Side-chain replacements in a minibinder against a YdhG-like domain-containing protein

Target sequence: MKTTSRPKSIEAYIARAPREVRGKLKELRAAIRKTAPKALEKISYGMPYYGYKGRLAYFAYAKAHIGLYVPPPVIAEHKKELKDYGTSTATVRFPLDKKLPIALIKKLIRARMKKNEAKTKKL

Starting binder, 67 residues: GPEAEKEERTRDEILRRIEASDTLEAAVEAIKAVLDKHGVPEDDARVLTSIFTPVAADYLKDKAARQ

Backbone model:
């Protein structure tokens, strides 16, 4: 793997990405920011990270997909809606040759936000 | 800052251990070991392992194709 310096911002992360994926990275960023306008946005472990009363999401590009990572159990709870995508316990993969399902992405982010809010209210 | 530097060192070590692995199973165990070594809480480690597992899989597939 090529070792590069950590991007210091999501803007830098997107700018360093291959040109063909930049548009989709911008779309994903915009969807998350619109859904969670109060979330902290930063680079964590070398990738875009969002915090909102706890961990909200990470995303990263890969060779053939963009991965969205949301703490369990959000992905599992949306398994039926995500049936056409590769998933794991905490991840969904969006193929680069398909449009991003923006409405579904916003739904996943809202679901994690509600869970984080519920945990904070029990404190 | 110190926390960002720790995250960077942790990520870099994960990537080096993936590069040194010959199987996906070995790479996943290496990811978990590095996260444990750096004191990453188990819930966070679970998320980060799920992030880096596809990275390892893609790397190993590309490595096999080049050989």
């Amino acid at each position: 793997m090529k070792t590069t310096s950590r991007p210091k911002s999501i803007e830098a992360y997107i700018a360093r990405a291959p040109r063909e994926v930049r548009g989709k990275l911008k779309e994903l960023r915009a969807a998350i920011r619109k859904t969670a306008p109060k979330a902290l946005e930063k680079i964590s472990y070398g990738m875009p990270y969002y915090g909102y009363k706890g961990r909200l999401a990470y995303f990263a590009y890969a060779k053939a997909h963009i991965g969205l990572y949301v703490p369990p159990p959000v992905i599992a709870e949306h398994k039926k809606e995500l049936k056409d995508y590769g998933t794991s316990t905490a991840t969904v993969r969006f193929p680069l040759d398909k449009k991003l399902p923006i409405a579904l992405i916003k739904k996943l982010i809202r679901a994690r936000m509600k869970k984080n809010e519920a945990k904070t209210k029990k404190l | 800052g110190p926390e960002a530097e720790k995250e960077e060192r942790t990520r870099d070590e994960i990537l080096r251990r993936i590069e040194a692995s010959d199987t996906l199973e070995a790479a996943v165990e290496a990811i978990k070991a590095v996260l444990d070594k750096h004191g990453v809480p188990e819930d966070d480690a679970r998320v980060l392992t799920s992030i880096f597992t596809p990275v390892a899989a893609d790397y190993l597939k590309d490595k096999a194709a080049r050989q």

The site on the YdhG-like target combined strand residues, including S44, M47, Y58 and Y69, with loop residues such as M1, R6, Y45 and R55. Binder helix 1 lay against the target's N-terminal segment and its S44 to G46 stretch, while helix 3 crossed the strands. All structures and binding outcomes here were computed, and none was measured. Each variant was built on the best design so far, called the reference, and compared with it. Replacements always refer to the binder.

R11F/L48Q/Y59H altered R11 in helix 1, which lay against target Y45 and G46, and two helix 3 residues: L48, against target Y45 and Y58, and Y59, against target M1. The predicted interaction suffered, and the starting design remained the reference. The variant could not be placed reliably, so contacts offered no explanation.

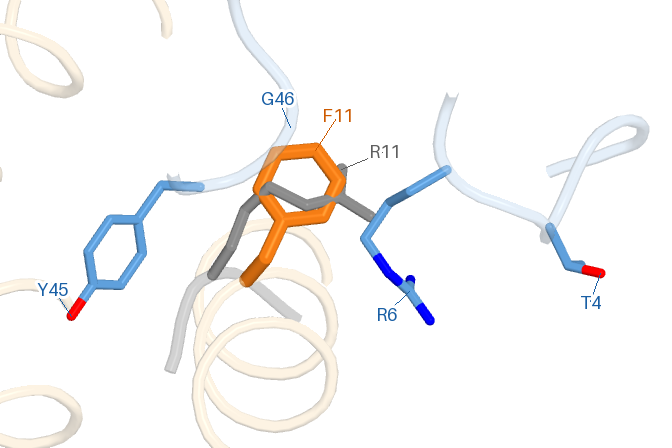
R11F near target R6, Y45 and G46, with the old side chain gray, the new one orange and target residues blue. Each close-up shows one of several predicted models, with close polar atoms joined by dashes; the description keeps to bonds found in a majority of the models.

R11L/I51E/F52S changed R11 along with helix 3 residues I51, which touched target M47, Y58 and Y69, and F52, which touched target M47. Set against the reference, it was predicted to be a far weaker binder and was dropped. No dependable complex emerged. Putting polar groups against a methionine and aromatic rings was plausibly costly, although no replacement was isolated.

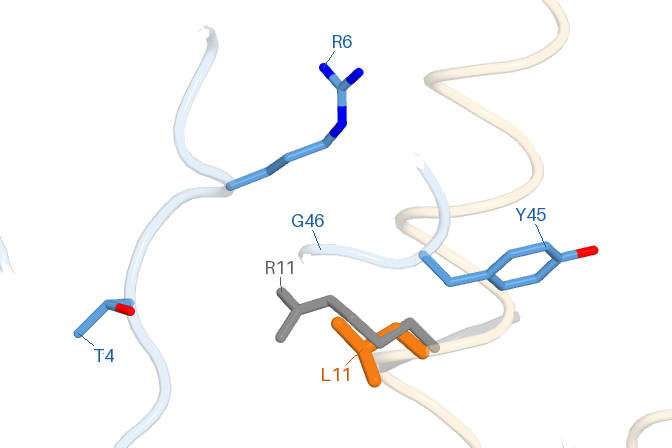
R11L, overlaid on the earlier design's pose, with target R6, Y45 and G46.

V47I enlarged a helix 3 valine resting on target Y58 and P71. In modelled binding it roughly tied with the reference, which was retained. Isoleucine met the same residues, suggesting that the extra carbon was tolerated but added little.

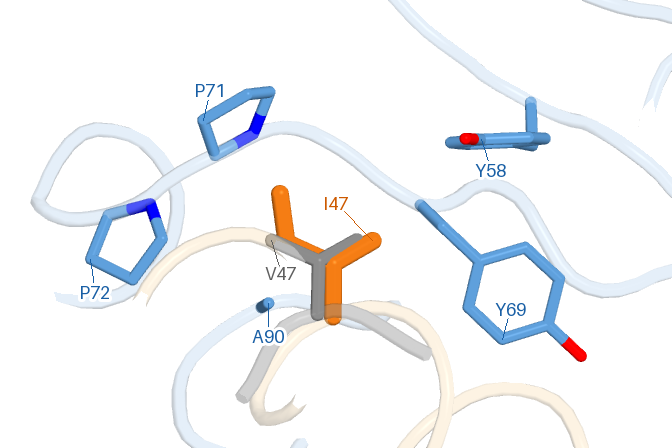
V47I with target Y58, Y69 and P71.

D44H replaced a helix 3 aspartate that formed a salt bridge with target R55. Predicted affinity improved, and the variant became the reference. Histidine stayed against target R55 and hydrogen-bonded to target Y58, while binder D43 took over the salt bridge and binder V47 lost touch with Y58. The gain probably came from adding a hydrogen bond while keeping the arginine paired.

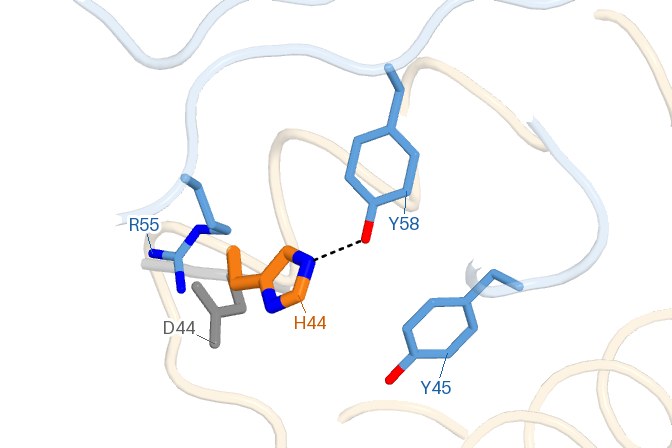
D44H with target Y45, R55 and Y58.

R11W exchanged the arginine that lay on target Y45 and G46 and now also hydrogen-bonded to the Y45 backbone. Computed binding fell sharply, so arginine stayed. Tryptophan kept those contacts and also reached target R6, which left the loss unexplained.

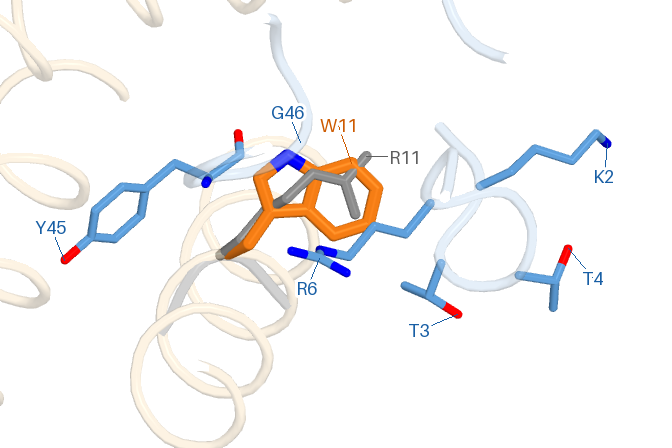
R11W with target R6, Y45 and G46.

E7P/E8D/L48D changed L48 and two helix 1 glutamates. E7 had hydrogen-bonded to target S44 and touched Y45, and E8 had paired with target R6. For this variant, expected binding was much lower, and it was discarded. Its position on the target was uncertain. Proline may have disturbed the helix, or aspartate at 48 may have suited the target's tyrosines poorly.

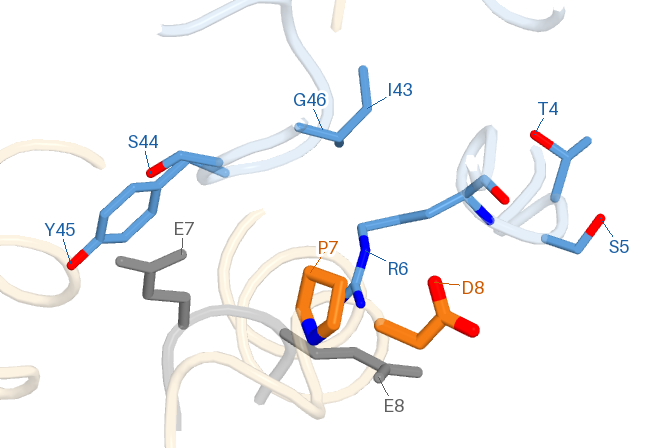
E7P and E8D, overlaid on the earlier design's pose, with target R6, S44 and Y45.

D58E lengthened a helix 3 aspartate that grazed target A62. The predicted interaction was essentially unaffected, and the reference stood. Glutamate only brushed target K63, consistent with a position at the rim of the site.

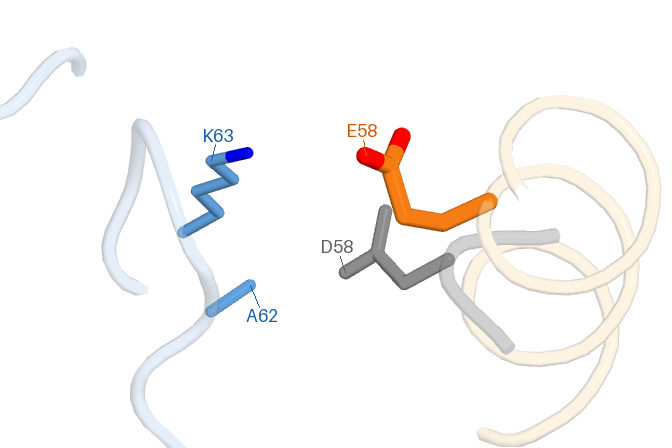
D58E with target A62 and K63.

E7A/R11L/H44I removed side chains that hydrogen-bonded to target S44, the Y45 backbone and Y58, respectively. The variant was modelled as a much weaker binder than the reference and was not kept. All three new residues still touched the target, but those hydrogen bonds vanished, as did the contacts of binder E8 with target R6 and binder L48 with target Y58. A new salt bridge from binder D12 to target R6 apparently could not offset the combined losses.

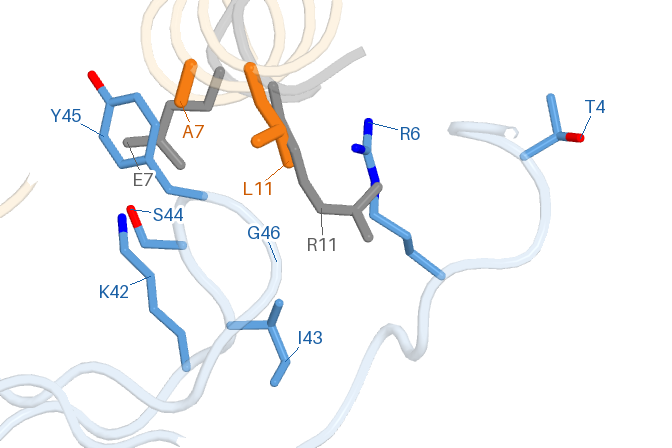
R11L and E7A with target R6, S44 and Y45.

I51P put proline in helix 3 where isoleucine had contacted target M47, Y58 and Y69. The advantage in predicted binding went to the variant, which became the reference. Proline kept target M47 and Y69, binder V47 regained target Y58, and binder S50 and P54 reached target Y69 and H65, respectively. Proline often disrupts helices, but here its compact ring may have let neighboring residues settle closer.

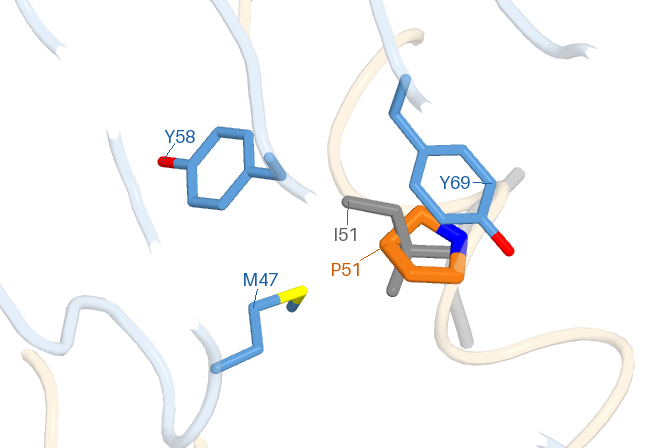
I51P with target M47, Y58 and Y69.

V47L replaced the valine now nestled against target Y58, Y69 and P71. Predicted affinity was severely compromised, and the reference was retained. No reliable bound arrangement was found. Leucine branches farther from the backbone than valine or isoleucine, and may have fitted poorly with the surrounding residues as they then stood.

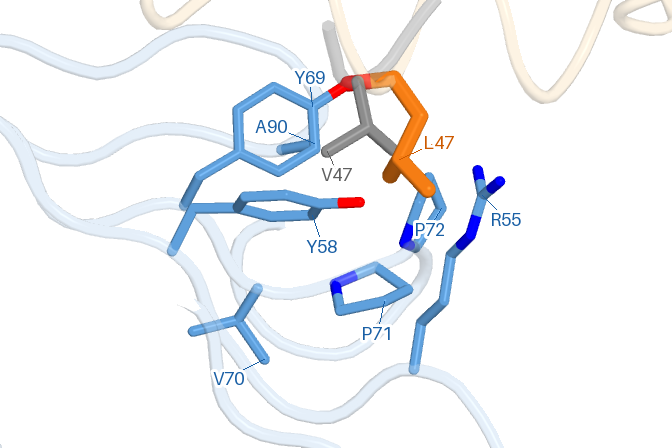
V47L with target Y58, Y69, V70 and P71.

H44S shortened the residue that leaned on target R55 and hydrogen-bonded to target Y58. Computed binding dropped steeply, so histidine stayed. The complex was too uncertain to interpret, but serine was probably too short to serve both partners.

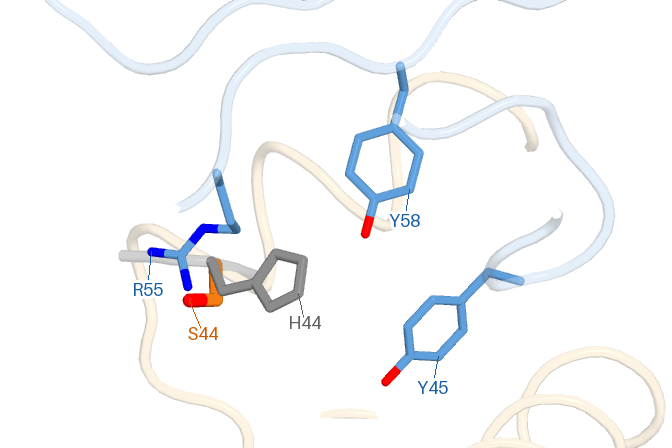
H44S, overlaid on the earlier design's pose, with target Y45, R55 and Y58.

L35F/R46Q/S50A changed L35 in helix 2 and R46 in helix 3, neither in steady contact with the target, and S50, which touched target Y69 and hydrogen-bonded to target T91. Predicted binding was higher, and all three were carried forward. F35 reached target Y45, Q46 skimmed target P72 and T89, and A50 kept target Y69 but lost the hydrogen bond. Added aromatic packing, less positive charge near a basic target and alanine's preference for helices could each have helped.

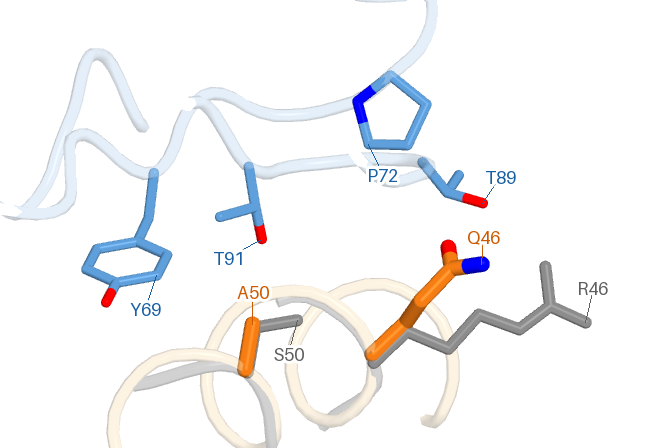
S50A and R46Q with target Y69, P72, T89 and T91.

D62W replaced a helix 3 aspartate paired with target K63. The modelled interaction suffered, and the variant was set aside. Tryptophan found no lasting contact, so the lost salt bridge was the likely cause.

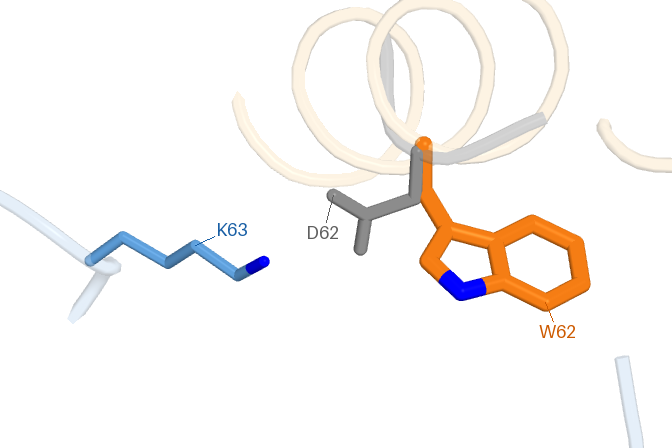
D62W with target K63.

V47L/P54D/D62E changed three helix 3 residues: V47, against target Y58, Y69 and P71; P54, against target A62 and H65; and D62, paired with target K63. The variant was predicted to be a stronger binder than the reference and took its place. L47 added target V70 to the valine's contacts, and E62 kept the salt bridge. D54 hydrogen-bonded to target H65 and Y69 and paired with target R93. Binder F52 also reached target Y45, while binder E7 and D58 gained hydrogen bonds to the target backbone. The polar network around D54 was a plausible source of the gain, though it was not isolated. Since V47L alone had fared badly in an earlier reference, leucine's effect seemed to depend on its neighbors.

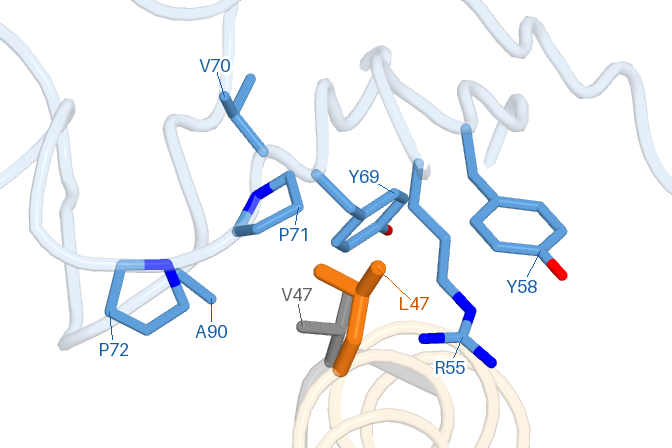
V47L with target R55, Y58, Y69, V70 and P71.

E8M replaced a helix 1 glutamate that rested on target R6. Predicted binding was about level with the reference, which stayed. Methionine touched target R6 and G46, while binder R11 left G46 and hydrogen-bonded to the backbone of target S5. These shifts may have cancelled out.

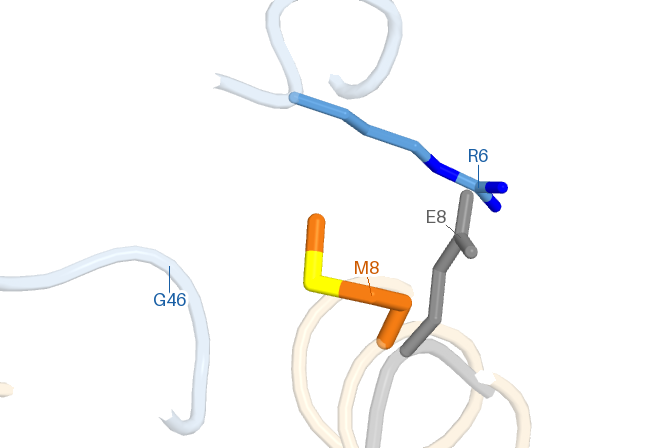
E8M with target R6 and G46.

D12S changed a helix 1 aspartate with no consistent target partner. Expected affinity was essentially unaltered, and the reference was kept. Serine likewise found no partner, and a new contact between binder L15 and target T4 seemed to matter little.

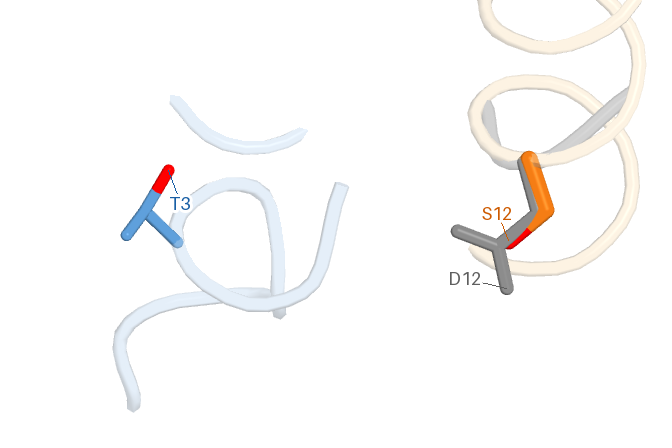
D12S with target T3.

The best design carried L35F/D44H/R46Q/V47L/S50A/I51P/P54D/D62E. It was predicted to bind far better than the starting design, and its interface was modelled with confidence.

Final sequence: GPEAEKEERTRDEILRRIEASDTLEAAVEAIKAVFDKHGVPEDHAQLLTAPFTDVAADYLKEKAARQ

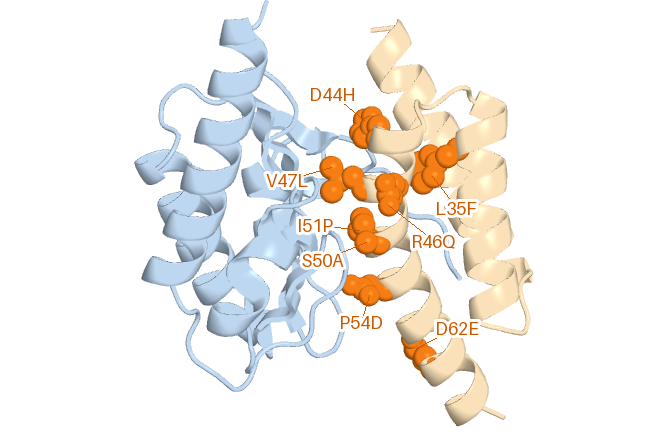
The final complex, with the target pale blue, the binder pale orange and side chains that differ from the start as orange spheres.

Overall, the predictions favored a nonpolar center, with binder F35, L47, L48, A50, P51 and F52 covering target Y45, M47, Y58, Y69 and P71. Around it they favored matched polar groups: histidine at binder position 44 for target R55 and Y58, and acids at binder positions 43, 54 and 62 for target R55, R93 and K63. H44 and P51 had the clearest support, each having improved predicted binding alone. In helix 1, the predictions favored keeping E7 and R11 against target S44 to G46, whereas binder positions 8 and 12, like 58 in helix 3, tolerated the single replacements tried. They disfavored tryptophan at binder position 11 or 62, serine at 44, leucine at 47 without accompanying changes, and combinations that put polar side chains at 48, 51 or 52.